The target is an ABC-type transport auxiliary lipoprotein component domain-containing protein from unclassified Roseateles.

Target sequence: MRPALTLSCALALAALLGGCGTPAEPERMSLRAAERLQLRSWIPEALRGQIRLGKVEGGAETWRYWGSKISDESLRIALDESLRGVGLAALMPEGGRFELQARLLKLEQPKVAADVTVALYMHYRLVEVASGKLVYERQMRLVHTTPLDAAWLDMNERLRLANEAALHQSLEALVRELIELRPA

Starting binder: SEEDEAEYARVLNPYMAKEEAAADEYNQAVKDGDKEKAEEAMDEVEIYEDIQKPLYKLVPARVKRRRAQQ

Backbone model:
């Protein structure tokens, strides 16, 4: 077999297998349109447009060949889009009265499972920029099970769906708790 | 800076205001039980959100370029 044809076949196979590791996608974790519109109506005026997104950390890169993780970038994008969609996000990145900080503490995942259950541990902090005062702090544990029949041929997809659902639940809980704040 | 914030506002505020108005229409339509109007308002909100997405990247780049020239 000619070297050029062998290389082309290997590259084609690598392209087909390039989705073996399936990282969590930010658009699947962000708040959905109906959720954003409902929550938008409850945003207190004191918080509207007042939250900048600060440090977002604790994520992990998905291994090329297997699994699913939530990267720092995906987490940051999902947070940014959700804050903007409900009207909390500051106009410019350095604006707003408050800074939201997020840390993925732990993502518990099975190595092999039919029904895939993940447990996601998140830590959120909201700090008033001018004073340095901690206005809100929350650690959250979110659990989601993706059943076998949701993607019965691909455990990596079941892992991804479970990670995405758990983080989405975290963002919904975060925003619902933020709208209950009454800062001075 | 105030100049940077004014540039963000000049570019984004027209679309943010239209999005806000459409979001208010959506919430009122849901309260009224008017499903057709709610759907139309949601479509309008999504249009203005889609217009804003590329601007989120454009405005920071222009502000950064302006700072580099000062």
């Amino acid at each position: 077999m000619r070297p050029a044809l062998t290389l082309s076949c290997a590259l084609a196979l690598a392209a087909l297998l390039g989705g073996c590791g399936t990282p969590a996608e930010p658009e699947r974790m962000s708040l959905r349109a109906a959720e954003r519109l409902q929550l938008r109506s409850w945003i207190p005026e004191a918080l509207r447009g007042q939250i900048r997104l600060g440090k977002v950390e604790g994520g992990a890169e998905t291994w090329r060949y297997w699994g699913s993780k939530i990267s720092d970038e995906s987490l940051r994008i999902a947070l940014d889009e959700s804050l903007r969609g409900v009207g909390l996000a500051a106009l410019m990145p350095e604006g707003g009265r408050f800074e939201l900080q997020a840390r993925l503490l732990k993502l518990e995942q099975p190595k092999v499972a039919a029904d895939v259950t993940v447990a996601l541990y998140m830590h959120y902090r909201l700090v008033e920029v001018a004073s340095g005062k901690l206005v809100y702090e929350r650690q959250m544990r979110l659990v989601h099970t993706t059943p076998l029949d949701a993607a019965w041929l691909d455990m990596n997809e079941r892992l991804r769906l479970a990670n995405e659902a758990a983080l989405h639940q975290s963002l919904e809980a975060l925003v619902r708790e933020l709208i209950e704040l009454r800062p001075a | 800076s105030e100049e940077d914030e004014a540039e963000y506002a000049r570019v984004l505020n027209p679309y943010m205001a239209k999005e806000e108005a459409a979001a208010d229409e959506y919430n009122q339509a849901v309260k009224d039980g008017d499903k057709e109007k709610a759907e139309e308002a949601m479509d309008e909100v999504e249009i203005y959100e889609d217009i804003q997405k590329p601007l989120y990247k454009l405005v920071p780049a222009r502000v950064k370029r302006r700072r580099a020239q000062q």

Nothing here is tested at the bench; every structure and every effect on binding is a model's prediction.

Compared with the starting design, the first parent, is the M42N variant a tighter or a looser binder?

Result: Looser, by prediction. Met42, on the binder's second helix, rests against the target's Ala33, Ala34 and Leu37. With asparagine there, the model finds no reliable binding arrangement. In this parent, the shorter, polar side chain may cover that nonpolar patch less well.

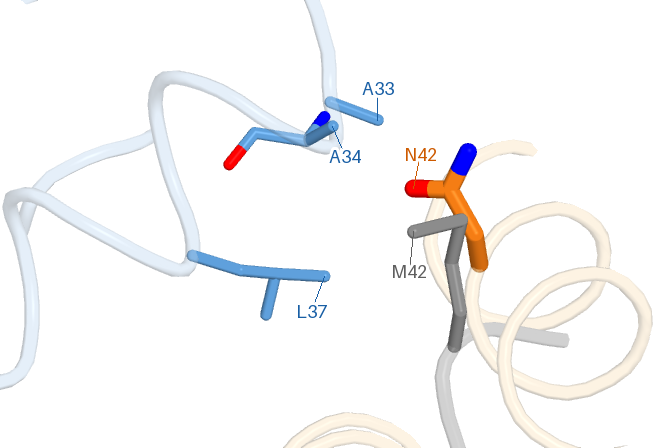
M42N beside target Ala33, Ala34 and Leu37, with the old side chain gray, the new one orange and the target's residues blue. Dashes in these pictures mark polar contacts in a single prediction; the discussion ignores those that don't recur across predictions.

Would you rate N27F as positive, negative or null for affinity?

Result: Negative, the model suggests. Asn27, on the binder's first helix, only grazes target Leu37, Gln38 and Ser41. Phenylalanine leaves the placement uncertain, perhaps because this partly polar edge cannot accommodate a large ring.

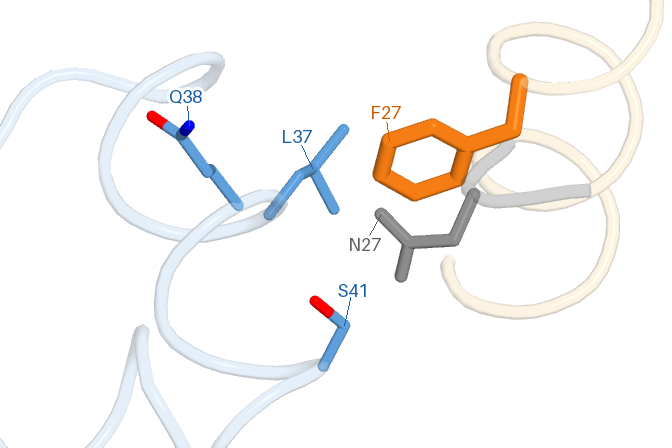
N27F near target Leu37, Gln38 and Ser41.

What does A9I do to binding strength?

Result: Predicted strength decreases. Ala9, on the binder's first helix, just brushes target Leu91. Isoleucine offers more nonpolar surface, yet no convincing complex emerges. Its branched bulk may crowd the spot.

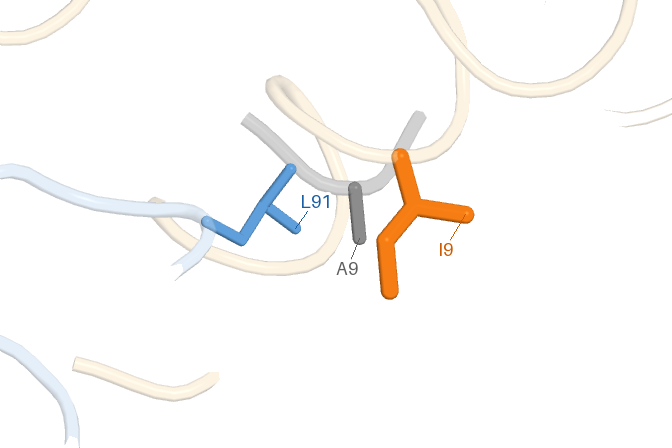
A9I near target Leu91.

Might the E20Y variant bind more poorly?

Result: Yes, poorer binding is expected. Glu20, on the binder's first helix, forms a salt bridge with target Arg40. Neutral tyrosine cannot supply that charge pairing, which may be why the variant has no dependable fit.

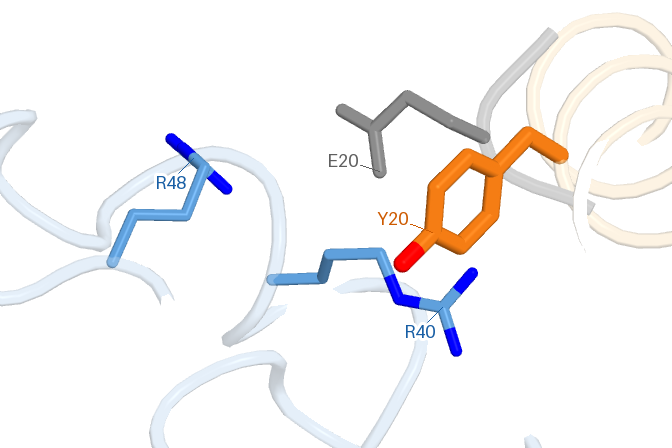
E20Y with target Arg40 and Arg48.

Would V45A compromise the binder's hold?

Result: Unlikely; the modelled hold tightens, and this variant becomes the parent. Position 45, on the binder's second helix, sits against target Leu37 both before and after, so the contacts alone do not explain the gain. Alanine favors a helix more than valine does, and may let Leu37 settle closer.

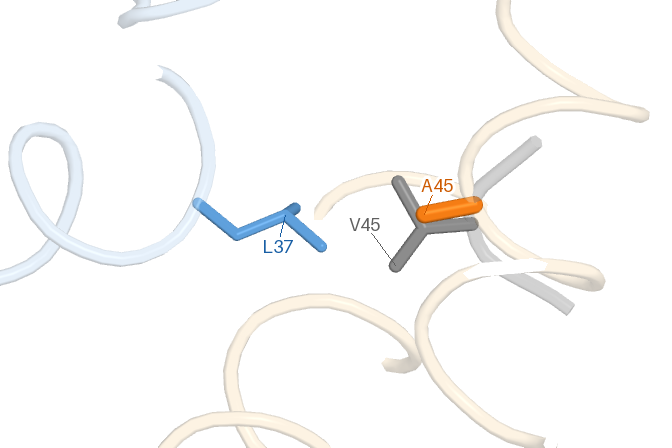
V45A against target Leu37.

Does E5M make a tighter or a looser binder than the parent?

Result: Much looser, as computed. Glu5, near the start of the binder's first helix, leans on Met92 in a target loop. Pairing two methionines sounds reasonable, but the model can no longer place the binder with confidence. The old contact does not explain so large a loss.

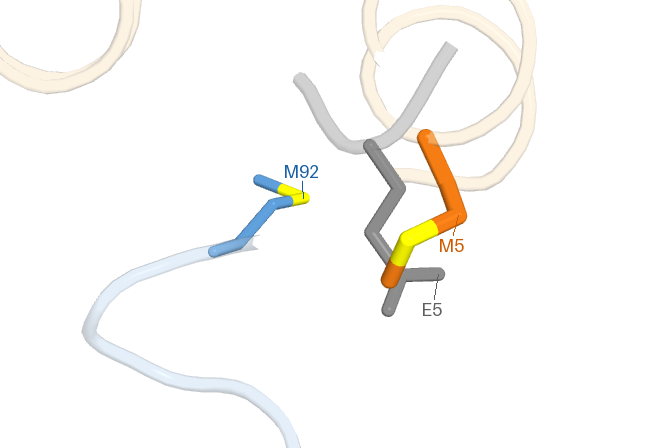
E5M beside target Met92.

Is N27E positive, negative or null for affinity?

Result: Strongly negative, by prediction. In this parent, binder Asn27 hydrogen-bonds to the backbone of target Leu37. With glutamate, no trustworthy arrangement appears. An amide can donate a hydrogen bond to a backbone carbonyl, whereas a carboxylate cannot and may be repelled. Phenylalanine cannot donate one either.

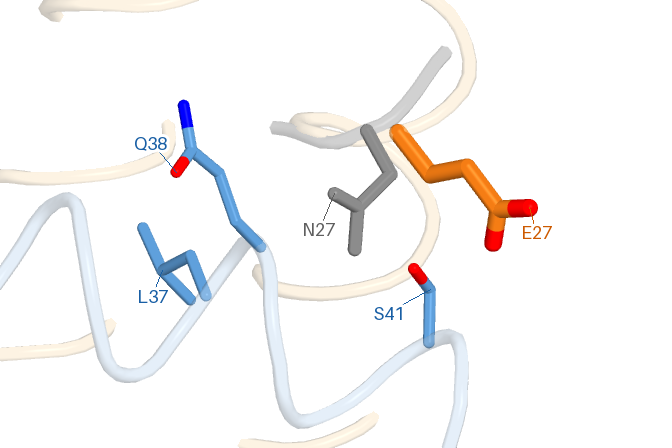
N27E near target Leu37, Gln38 and Ser41.

How does Y8F affect binding strength?

Result: Computed strength decreases. Tyr8, on the binder's first helix, lies across target Leu91, Met92 and Pro93. Phenylalanine keeps only Leu91, although binder Val59 now reaches Met92. The hydroxyl may help seat the ring along the whole loop.

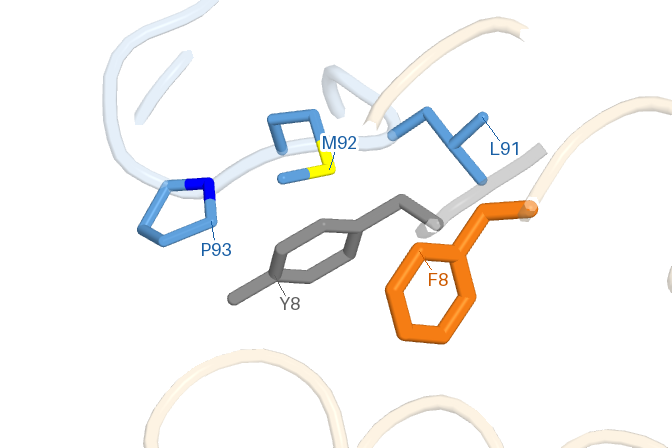
Y8F against target Leu91, Met92 and Pro93.

Should we expect poorer binding from E5I?

Result: Yes, far poorer binding is predicted. Isoleucine replaces the binder glutamate that touches target Met92, and the docking becomes uncertain. As with methionine, a greasy neighbor is evidently no guarantee that a greasy side chain will help.

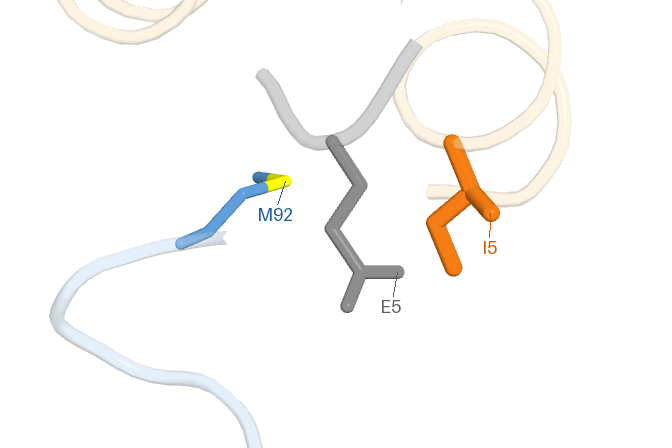
E5I beside target Met92.

Is E19A likely to weaken the binder's hold?

Result: Yes, the model points to a weaker hold. Glu19, on the binder's first helix, both lies against target Arg40 and pairs with its charge. Alanine lacks the reach and the charge, and yields no settled complex. Arg40 seems to want both neighboring glutamates.

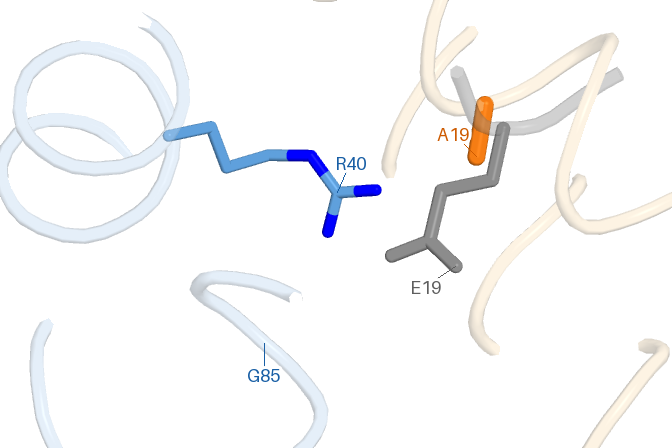
E19A with target Arg40 and Gly85.

Taken together, do S1P, E5Q, A45G and E46Q give a tighter or a looser binder?

Result: Looser, according to the model, which finds no secure placement. In the parent, Ser1 at the binder's tip skims target Met92 and Glu5 rests on it, while Ala45 meets target Leu37 and Glu46 meets target Ala33. Glycine could loosen the helix, and two negative charges disappear, but no single edit can be blamed.

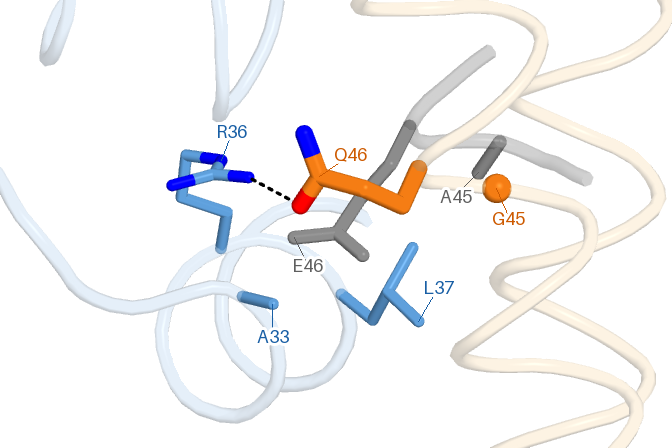
E46Q and A45G near target Ala33, Arg36 and Leu37.

How would you rate E5Y, M42L, A45V and Y56R as a set: positive, negative or null?

Result: Roughly null in the prediction, so the parent stays. Binder Tyr5 touches target Leu91 as well as Met92, so glutamate is not the only workable residue there. Leu42 keeps target Ala33 and Leu37 but loses Ala34, Val45 still meets Leu37, and Arg56 takes over tyrosine's contact with target Arg84. Elsewhere, binder Ala23 gains contact with target Arg40, while Asn27 loses its hydrogen bond. Gains and losses may be cancelling.

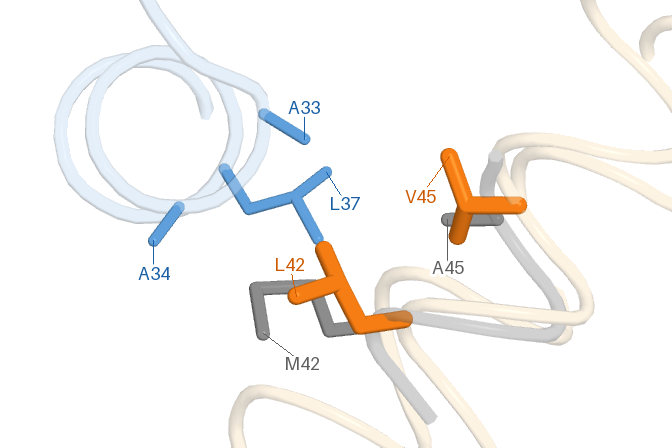
M42L and A45V against target Ala33, Ala34 and Leu37.

What is the impact of Y56R alone on binding strength?

Result: Predicted strength increases, and this variant is the new parent. On the binder's second helix, Tyr56 lies against target Arg84; Arg56 does too, bringing two positive charges close. That would ordinarily seem unfavorable, and the contacts do not explain the gain. Arginines can stack their flat ends, however, and target Glu81, a helical turn from Arg84, might soften the repulsion.

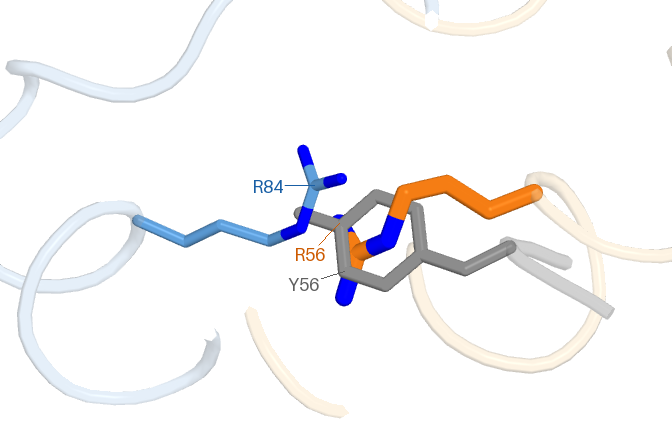
Y56R beside target Arg84.

Might E36D lead to poorer binding?

Result: No; binding is expected to be similar, and the parent is kept. Position 36 on the binder's second helix has no lasting contact with the target as either residue. Shortening the side chain while keeping its charge presumably leaves the interface undisturbed.

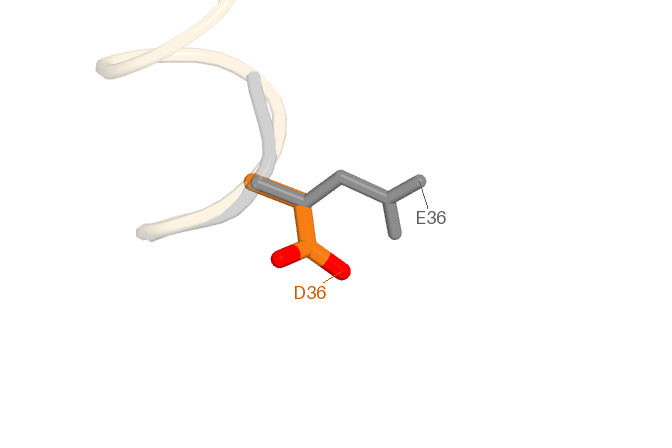
E36D, with no target residue close enough to draw.

Would Y8F compromise the hold of the present parent?

Result: Yes, the predicted hold weakens again. Binder Phe8 keeps target Leu91 and Met92 this time, but still loses Pro93. Binder Asp4 picks up Met92, while binder Met16 loses Leu91. The loss of Pro93 in both parents suggests that tyrosine's extra reach matters.

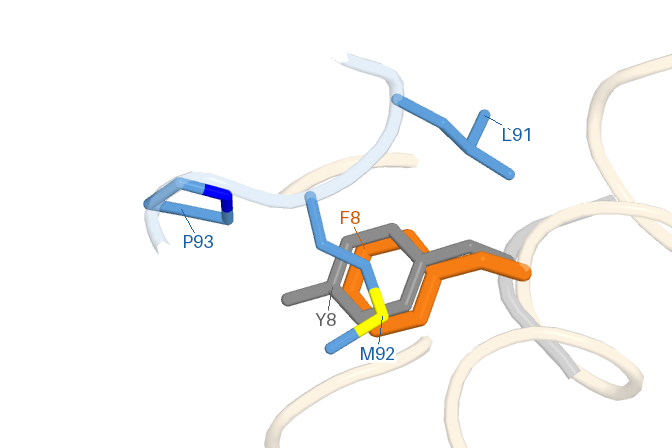
Y8F with target Leu91, Met92 and Pro93.

Is a variant carrying D4Y, L12Q, E19S and Y26F tighter or looser than the parent?

Result: Far looser in the model, with no credible docking. All four sit on the binder's first helix. In the parent, Asp4 grazes target Met92, Leu12 contacts Leu91, Glu19 pairs with Arg40, and Tyr26 covers Ala34 and Leu37. Losing the Glu19 charge echoes E19A, and glutamine is probably a poorer partner for a leucine, but the effects cannot be separated.

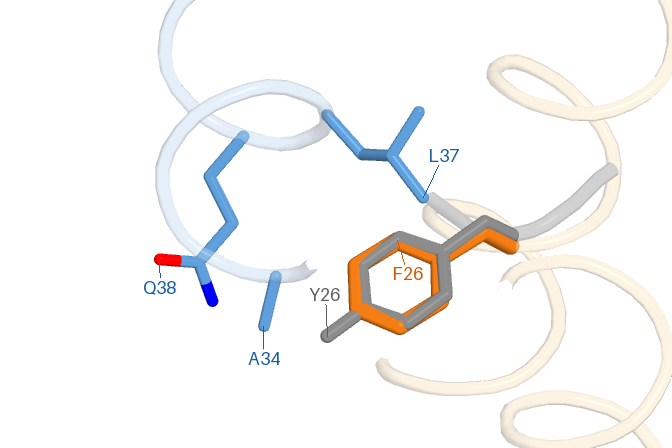
Y26F near target Ala34, Leu37 and Gln38.

Are E39Q, M42N, E49A and P60A together positive, negative or null for affinity?

Result: Positive, by prediction, and all four are carried forward. They lie on the binder's second helix, where positions 39 and 60 make no sustained target contact before or after. Asn42 keeps methionine's contacts with target Ala33, Ala34 and Leu37. Ala49 gives up a salt bridge to target Arg36, which instead pairs with binder Glu19 and hydrogen-bonds to the backbone of binder Ala45. Binder Lys53 also gains a salt bridge to target Glu81.

Removing a proline may regularize the helix, and trimming Glu49 may free Arg36, but no edit can claim the credit. M42N alone was unfavorable in the starting design, so its effect may depend on its surroundings.

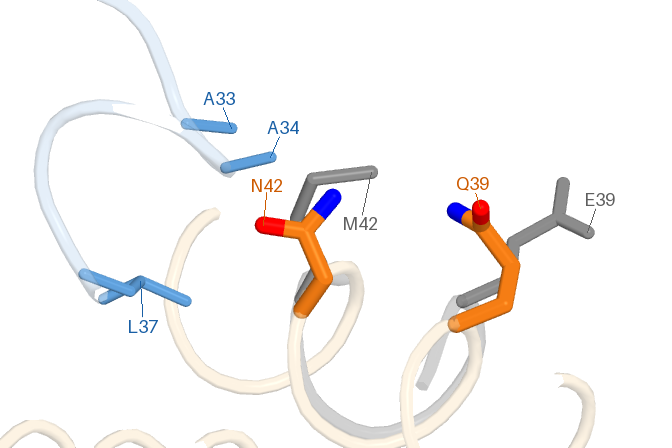
M42N and E39Q, shown with target Ala33, Ala34 and Leu37.

This variant is the best overall. It carries E39Q, M42N, V45A, E49A, Y56R and P60A, has a confidently modelled interface, and is predicted to bind far better than the start.

Final binder: SEEDEAEYARVLNPYMAKEEAAADEYNQAVKDGDKEKAQEANDEAEIYADIQKPLRKLVAARVKRRRAQQ

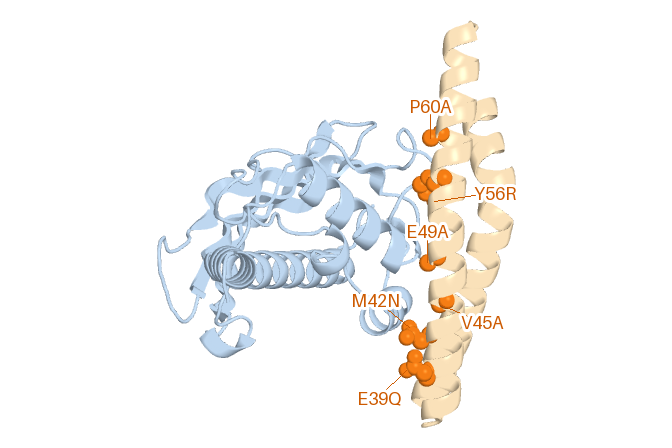
The final complex, with the target pale blue, the binder pale orange and the side chains that differ from the start as orange spheres.

What, then, does this target want? At its Leu91, Met92 and Pro93 loop, the predictions favor binder Tyr8, hydroxyl included, supported by nonpolar Leu12 and Met16. Nearby, they favor keeping Ala9 small, and Glu5 over methionine or isoleucine.

Around target Ala33, Ala34 and Leu37, they favor binder Tyr26 for cover, a small alanine at 45, and the amide of Asn27 over a ring or an acid. Position 42 covers this patch with methionine or, alongside the accompanying edits, asparagine.

For target Arg36 and Arg40, the predictions favor acidic partners: binder Glu19 pairs with both, Glu20 with Arg40, and Glu46 with Arg36. Elsewhere they favor basic side chains, with binder Lys53 meeting target Glu81, Arg67 meeting Glu94, and Arg56 lying against Arg84 despite the shared charge. The things to avoid are stripping the charge from Glu19 or Glu20, and adding nonpolar bulk merely because a nonpolar target residue is near.